# Tuning a nanobody interface against ribosomal protein uL13

Target, large ribosomal subunit protein uL13: MRVIDASGAIYGRLSAYVAKRLLEGEEITIVNASKAVITGNKEFIIEKFKERLDIGSVRKGPYYPKTPENILRRSIGDMLPKKITKGKEALARCRVYRNTPPDIEKEKVEKVDGVVTDKVSGIITLGDLSKELGGY

Starting nanobody (VHH): QVQLVESGGGLVQAGGSLRLSCAASGSSFILNYMGWYRQAPGKQRELVAAILRRGITKYGDFVKGRFTISRGNAKNTVYLQMNSLSVEDTAVYYCAADGLYGGLDQVDYWGQGTQVTVSS

Folding the sequences together gives this model.
Amino acid sequence: MRVIDASGAIYGRLSAYVAKRLLEGEEITIVNASKAVITGNKEFIIEKFKERLDIGSVRKGPYYPKTPENILRRSIGDMLPKKITKGKEALARCRVYRNTPPDIEKEKVEKVDGVVTDKVSGIITLGDLSKELGGY
Amino acid sequence: QVQLVESGGGLVQAGGSLRLSCAASGSSFILNYMGWYRQAPGKQRELVAAILRRGITKYGDFVKGRFTISRGNAKNTVYLQMNSLSVEDTAVYYCAADGLYGGLDQVDYWGQGTQVTVSS
């Protein structure tokens, strides 16, 4: 089992990395999903996601998630072939936590090279996005 | 399963105007945003403008008020009015759209592109 710290990780890049490793058979736990980031204009991102929630509320089908951990897990799942057993089993090997649970704090936590940004502007965290959406 | 078809490109003199149009078609789709990117030879694609279903817009820094994006949600169309064109605006312009369930920061669908050429 690998434990990956999502802090400062670009949401889409981290999701692609994790999805690939899951298909290869790895078991992955992601912590600190609330500190993963999306790059770009904050107001545009918030409004785009609000529109997704509005559209989803009038449709049958999966409700679009509002919490940081479920947003990230949904993104990973969207990169897997979920209609077949291989994809379903791959997603089942993935756990995503908003923060770091006490029983995981003892584990070696790693960051993924190439997905973490050092930008301090032009970003929004999944935690802050979730608060704007009323997810916590 | 979404096809984006651009129209309205062509040759125009510097200082002139063009209006680009894009229509989305296909089955079982809902679009989150629609927009325009452009690519000059040897350069990376760059955002020109994007618009959400509720009319919230975003423009590339180089636009500087010269272009206006608009959208017809009922027909899944997007328009780009380009005014005060200069030679630097010469590029292939691509219609872009993002589906409901895709990633938050990616384009899911691209058009074939339409050439805009600005002569001095």
């Amino acid at each position: 089992m690998r434990v990956i710290d999502a802090s400062g990780a670009i949401y889409g890049r981290l999701s692609a990395y994790v999805a690939k490793r899951l298909l290869e058979g790895e078991e992955i736990t992601i912590v600190n999903a609330s500190k993963a980031v999306i790059t770009g204009n904050k107001e545009f991102i918030i409004e785009k996601f609000k529109e997704r929630l509005d559209i989803g509320s009038v449709r049958k089908g999966p409700y679009y998630p509002k919490t940081p951990e479920n947003i990230l897990r949904r993104s990973i799942g969207d990169m897997l072939p979920k209609k077949i057993t291989k994809g379903k089993e791959a997603l089942a090997r993935c756990r995503v936590y908003r923060n770091t649970p006490p029983d995981i704090e003892k584990e070696k936590v790693e960051k993924v090279d190439g997905v973490v940004t050092d930008k301090v502007s032009g970003i929004i965290t999944l935690g802050d996005l979730s608060k704007e959406l009323g997810g916590y | 399963q979404v096809q984006l078809v651009e129209s309205g490109g062509g040759l125009v003199q510097a200082g002139g105007s063009l209006r680009l149009s894009c229509a989305a078609s296909g089955s079982s789709f809902i679009l989150n945003y629609m927009g325009w990117y452009r690519q000059a030879p040897g350069k990376q694609r760059e955002l020109v403008a994007a618009i959400l279903r509720r009319g919230i817009t975003k423009y590339g820094d180089f636009v500087k008020g010269r272009f206006t994006i608009s959208r017809g949600n009922a027909k899944n169309t997007v328009y780009l009015q380009m005014n005060s064109l200069s030679v630097e605006d010469t590029a292939v312009y691509y219609c872009a759209a993002d589906g409901l369930y895709g990633g938050l920061d990616q384009v899911d669908y691209w058009g074939q592109g339409t050439q805009v050429t600005v002569s001095s």

The site is mostly helical. One stretch of the target presents F44, E47, K48, E51, R52, D54 and I55, mixing charges with exposed hydrophobic surface. The binder meets it with all three CDR loops, and CDR3 also reaches target Y11, I38 and Y64. Numbering is sequential along each chain and follows no antibody scheme.

All structures and outcomes here are computed, and none comes from a binding experiment. Each candidate is built on the current lead, initially the starting nanobody, and compared with it.

## 1. L52M

L52M in CDR2 gives a predicted loss, so the current lead stays. The leucine rests against target F44, E47, K48 and E51, whereas the methionine variant cannot be placed reliably. Methionine is also hydrophobic, so leucine's branched shape may be what matters.

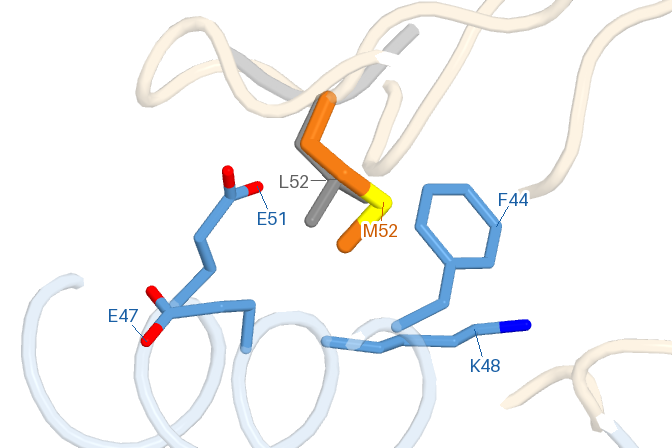
L52M beside target F44, E47, K48 and E51, with the old side chain gray, the new one orange and target residues blue. Throughout, dashed lines are the polar contacts of just the one model drawn; a bond that most other predictions lack is treated as absent in the text.

## 2. K58F

With K58F in CDR2, predicted affinity is about unchanged, and the edit is not kept. Lysine touches target F44, and phenylalanine extends that contact to E43 and E47. Meanwhile, binder N32 loses its hold on target K48 and R52, which may offset the added surface.

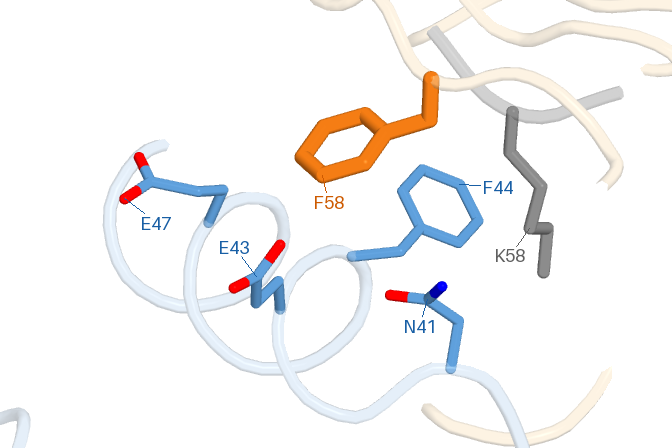
K58F with target N41, E43, F44 and E47.

## 3. I30E

I30E in CDR1 is computed to be unfavorable and is dropped. Isoleucine lies against target I55 and R59, while the glutamate variant has no dependable binding geometry. An acid could in principle pair with that arginine, but covering target I55 with nonpolar surface seems more useful.

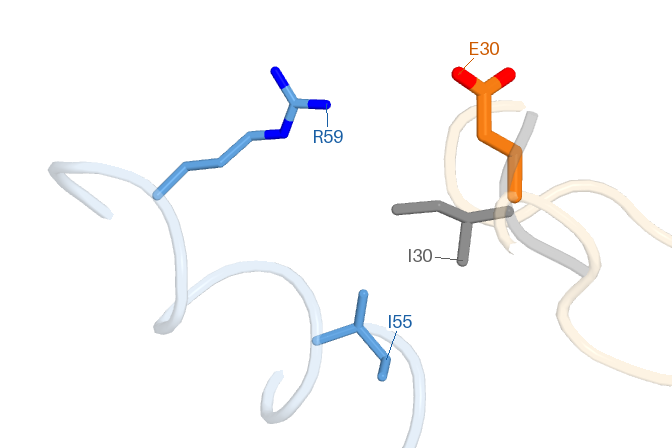
I30E with target I55 and R59.

## 4. D98W

Predicted affinity decreases with D98W in CDR3, so aspartate stays. It forms salt bridges with target K48 and R52, which a neutral tryptophan cannot replace. The variant's placement is uncertain, and lost charge, added bulk or both could be responsible.

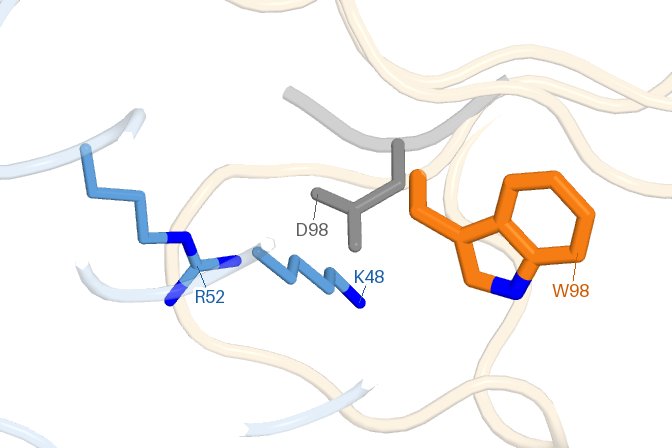
D98W laid onto the earlier design's pose, with target K48 and R52.

## 5. I30Y

I30Y in CDR1 is computed to be roughly neutral, leaving the current lead in place. Tyrosine keeps the contact with target I55 but gives up R59, and binder R53 now leans on target E51. Taken with I30E, this suggests that the position accepts different shapes if they offer enough nonpolar surface.

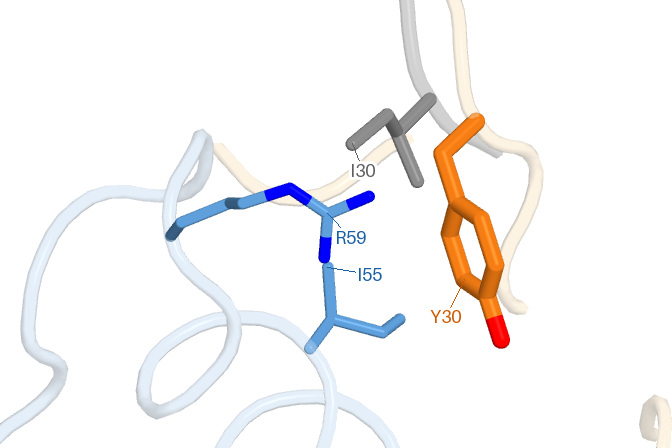
I30Y with target I55 and R59.

## 6. R53D

R53D in CDR2 brings a predicted loss and is set aside. The arginine's link to target E51 is a backbone hydrogen bond, which might seem indifferent to the side chain, yet the variant finds no convincing fit. Repulsion between the new aspartate and target E51 is a plausible cause.

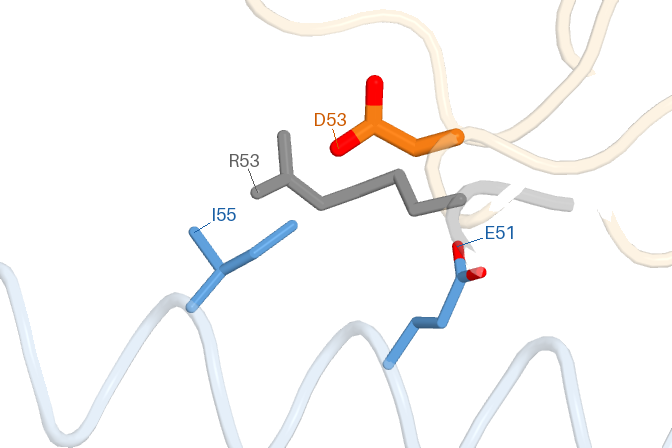
R53D with target E51 and I55.

## 7. G103P

G103P in CDR3 produces a large predicted gain, and this candidate becomes the current lead. Glycine offers a backbone hydrogen bond to target R52. Proline gives that up and settles against target Y11, G12 and M79.

Its neighbors gain backbone hydrogen bonds, binder G102 with target D78 and binder L104 with target Y11. Binder L104 also trades packing against target I38 for K48, and binder N32 loses its bond to target R52. The proline ring probably supplies hydrophobic surface while restricting the loop to a suitable shape.

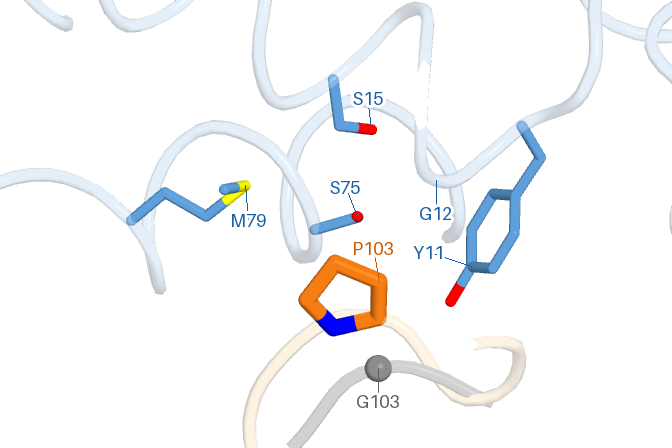
G103P with target Y11, G12, S15, S75 and M79.

## 8. L52A

Predicted affinity decreases sharply with L52A in CDR2, and leucine is retained. No trustworthy complex emerges, and a methyl group is unlikely to span target F44, E47, K48 and E51 as leucine does. Since methionine also fares poorly, both size and shape appear to count.

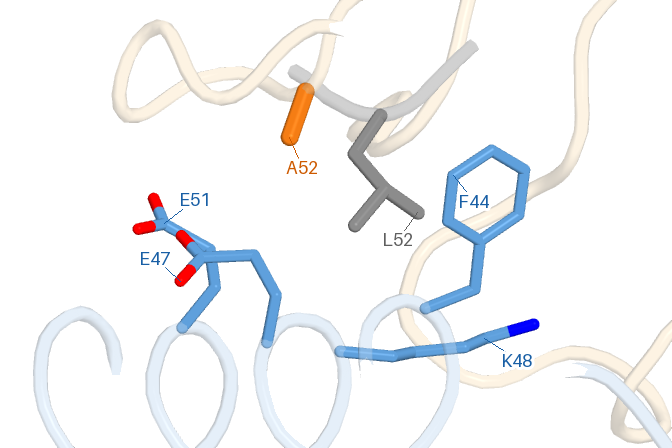
L52A with target F44, E47, K48 and E51.

## 9. A50V

A50V in CDR2 is a predicted loss and is not carried forward. Both side chains touch target F44, but with valine, binder Y33 loses contact with that ring and binder L104 with target Y64. The extra bulk may shift how the binder sits.

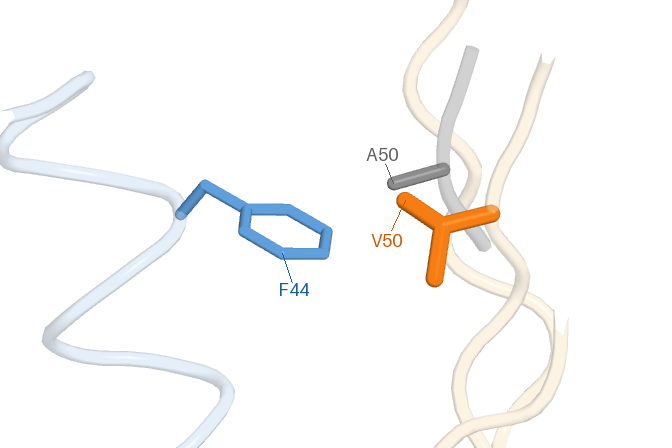
A50V with target F44.

## 10. L104S and D105N

Together, L104S and D105N in CDR3 are computed to be strongly unfavorable, and neither is kept. Leucine nestles among target K48, F49, R52 and Y64, with backbone hydrogen bonds to Y11 and K48. Serine retains only the bond to K48.

Aspartate contacts target Y11 and hydrogen-bonds to the G12 backbone, whereas asparagine merely grazes target I38, T39 and K48. Binder P103 also slips off target Y11 and G12. Losing leucine's hydrophobic bulk is a likely contributor, but the edits cannot be judged separately.

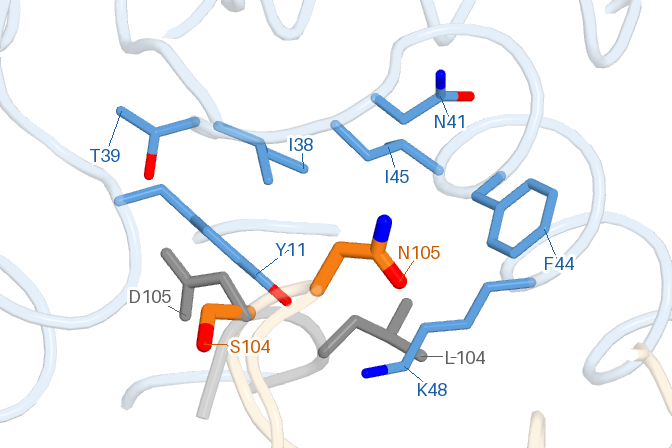
L104S and D105N with target residues including Y11, I38, T39 and K48.

## 11. N32I

Predicted affinity increases with N32I in CDR1, which joins G103P in the current lead. Asparagine touches target K48 and, in this background, hydrogen-bonds to E51. Isoleucine instead lies against target E51, perhaps using the nonpolar stem of that charged side chain. New contacts elsewhere, including binder I56 with target F44 and binder Q106 with target G12, may contribute too.

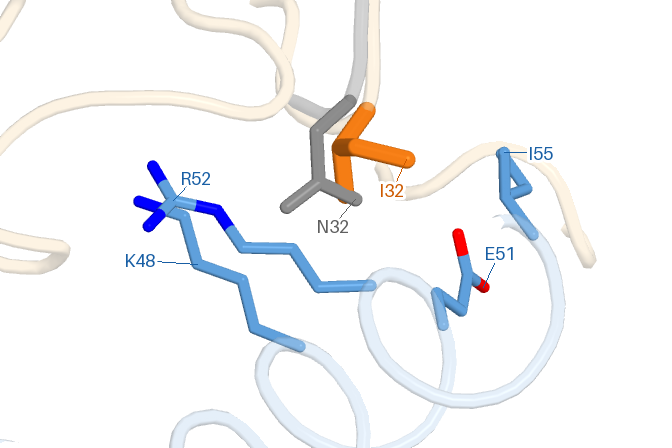
N32I with target K48, E51, R52 and I55.

## 12. G102A

G102A in CDR3 causes a large predicted loss, so glycine stays. Glycine makes backbone hydrogen bonds to target R52 and D78, and alanine loses the latter. Binder G99 and Y101 also lose backbone bonds to target R52, although binder L100 regains one. The loop may need a conformation, or a close approach, that only glycine easily allows.

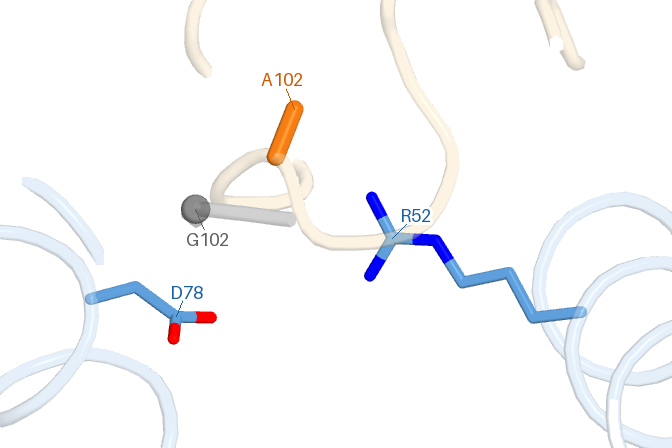
G102A with target R52 and D78.

## 13. K58D

K58D in CDR2 is computed to be favorable and enters the current lead. Aspartate keeps lysine's contact with target F44 and adds N41, while binder A50 replaces binder I56 against target F44. Removing the positive charge is probably not the whole explanation, since K58F is neutral, albeit in an earlier background. A short acidic side chain may fit better, though no salt bridge accounts for it.

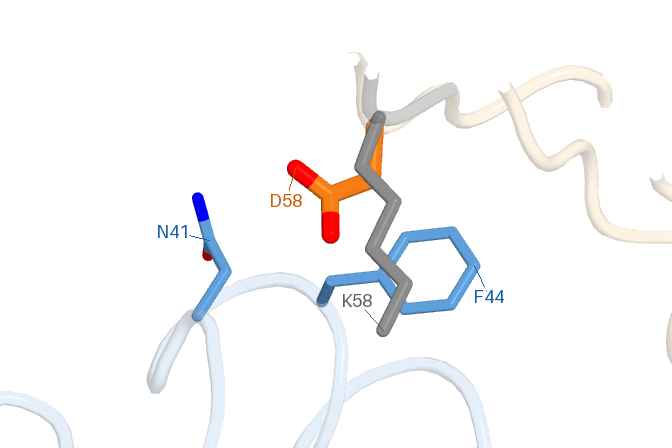
K58D with target N41 and F44.

## 14. G99S

G99S in CDR3 leaves predicted affinity about where it is, and glycine is retained. Its backbone hydrogen bond to target R52 disappears, and serine makes no persistent contact in return. That particular bond appears dispensable.

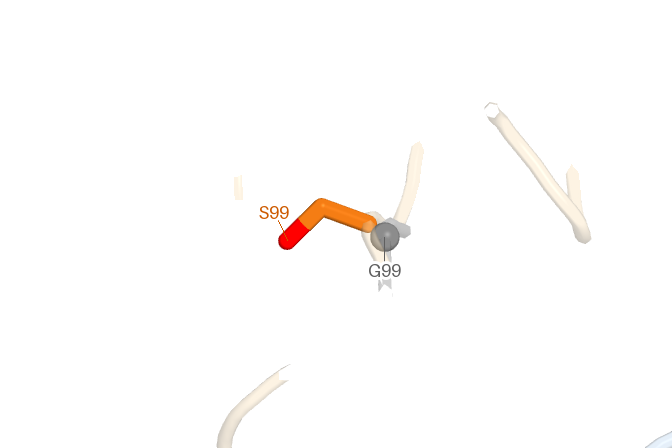
G99S, with no target residue close enough to be drawn.

## 15. Y33A and Y101R

Combining Y33A in CDR1 with Y101R in CDR3 yields a predicted gain, and both are carried forward. Binder Y33 rests on target F44 and K48, while alanine only brushes K48. At binder position 101, a backbone hydrogen bond to target R52 gives way to packing and a salt bridge with target D78, although the arginine also approaches the like charge of target K82. The salt bridge is an appealing explanation, but neither edit is tested alone.

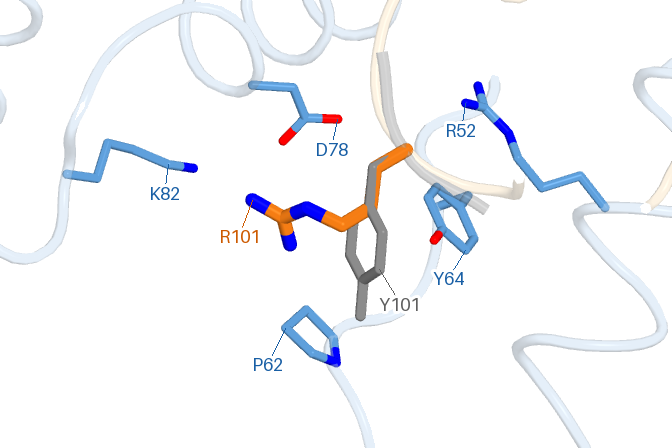
Y101R with target R52, P62, Y64, D78 and K82.

## What this target wants from a binder

The best design carries N32I, Y33A, K58D, Y101R and G103P. It shows a large predicted gain over the start, with a confidently modelled interface.

Final nanobody: QVQLVESGGGLVQAGGSLRLSCAASGSSFILIAMGWYRQAPGKQRELVAAILRRGITDYGDFVKGRFTISRGNAKNTVYLQMNSLSVEDTAVYYCAADGLRGPLDQVDYWGQGTQVTVSS

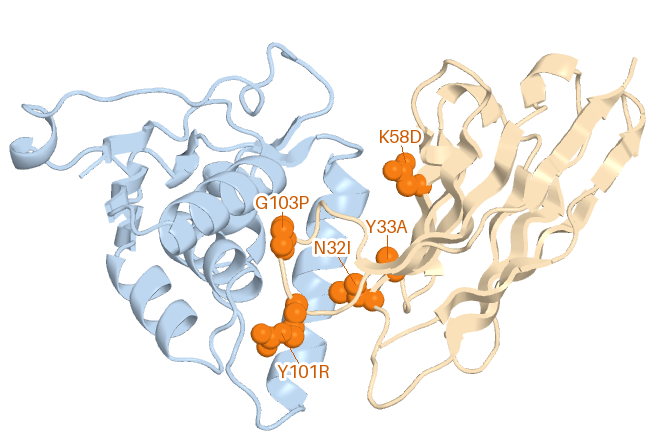
The final complex, with the target pale blue, the binder pale orange and side chains that differ from the start as orange spheres.

Along the target's helical face, the predictions favor well-fitted hydrophobic side chains: leucine at binder position 52, isoleucine at 32, and isoleucine or tyrosine at 30. Beside target F44, they prefer a small alanine at binder position 50 and aspartate at 58. Complementary charges accompany this packing, pairing binder D98 with target K48 and binder R54, never varied here, with target D54.

In CDR3, the predictions favor glycine at 102 for backbone bonding, proline at 103 against target Y11, G12 and M79, and keeping binder L104 and D105. Binder R101, facing target D78, is favored in combination with A33.

They argue against acids at binder positions 30 and 53, methionine or alanine at 52, tryptophan at 98, extra bulk at 50 or 102, and the serine–asparagine pair at 104 and 105.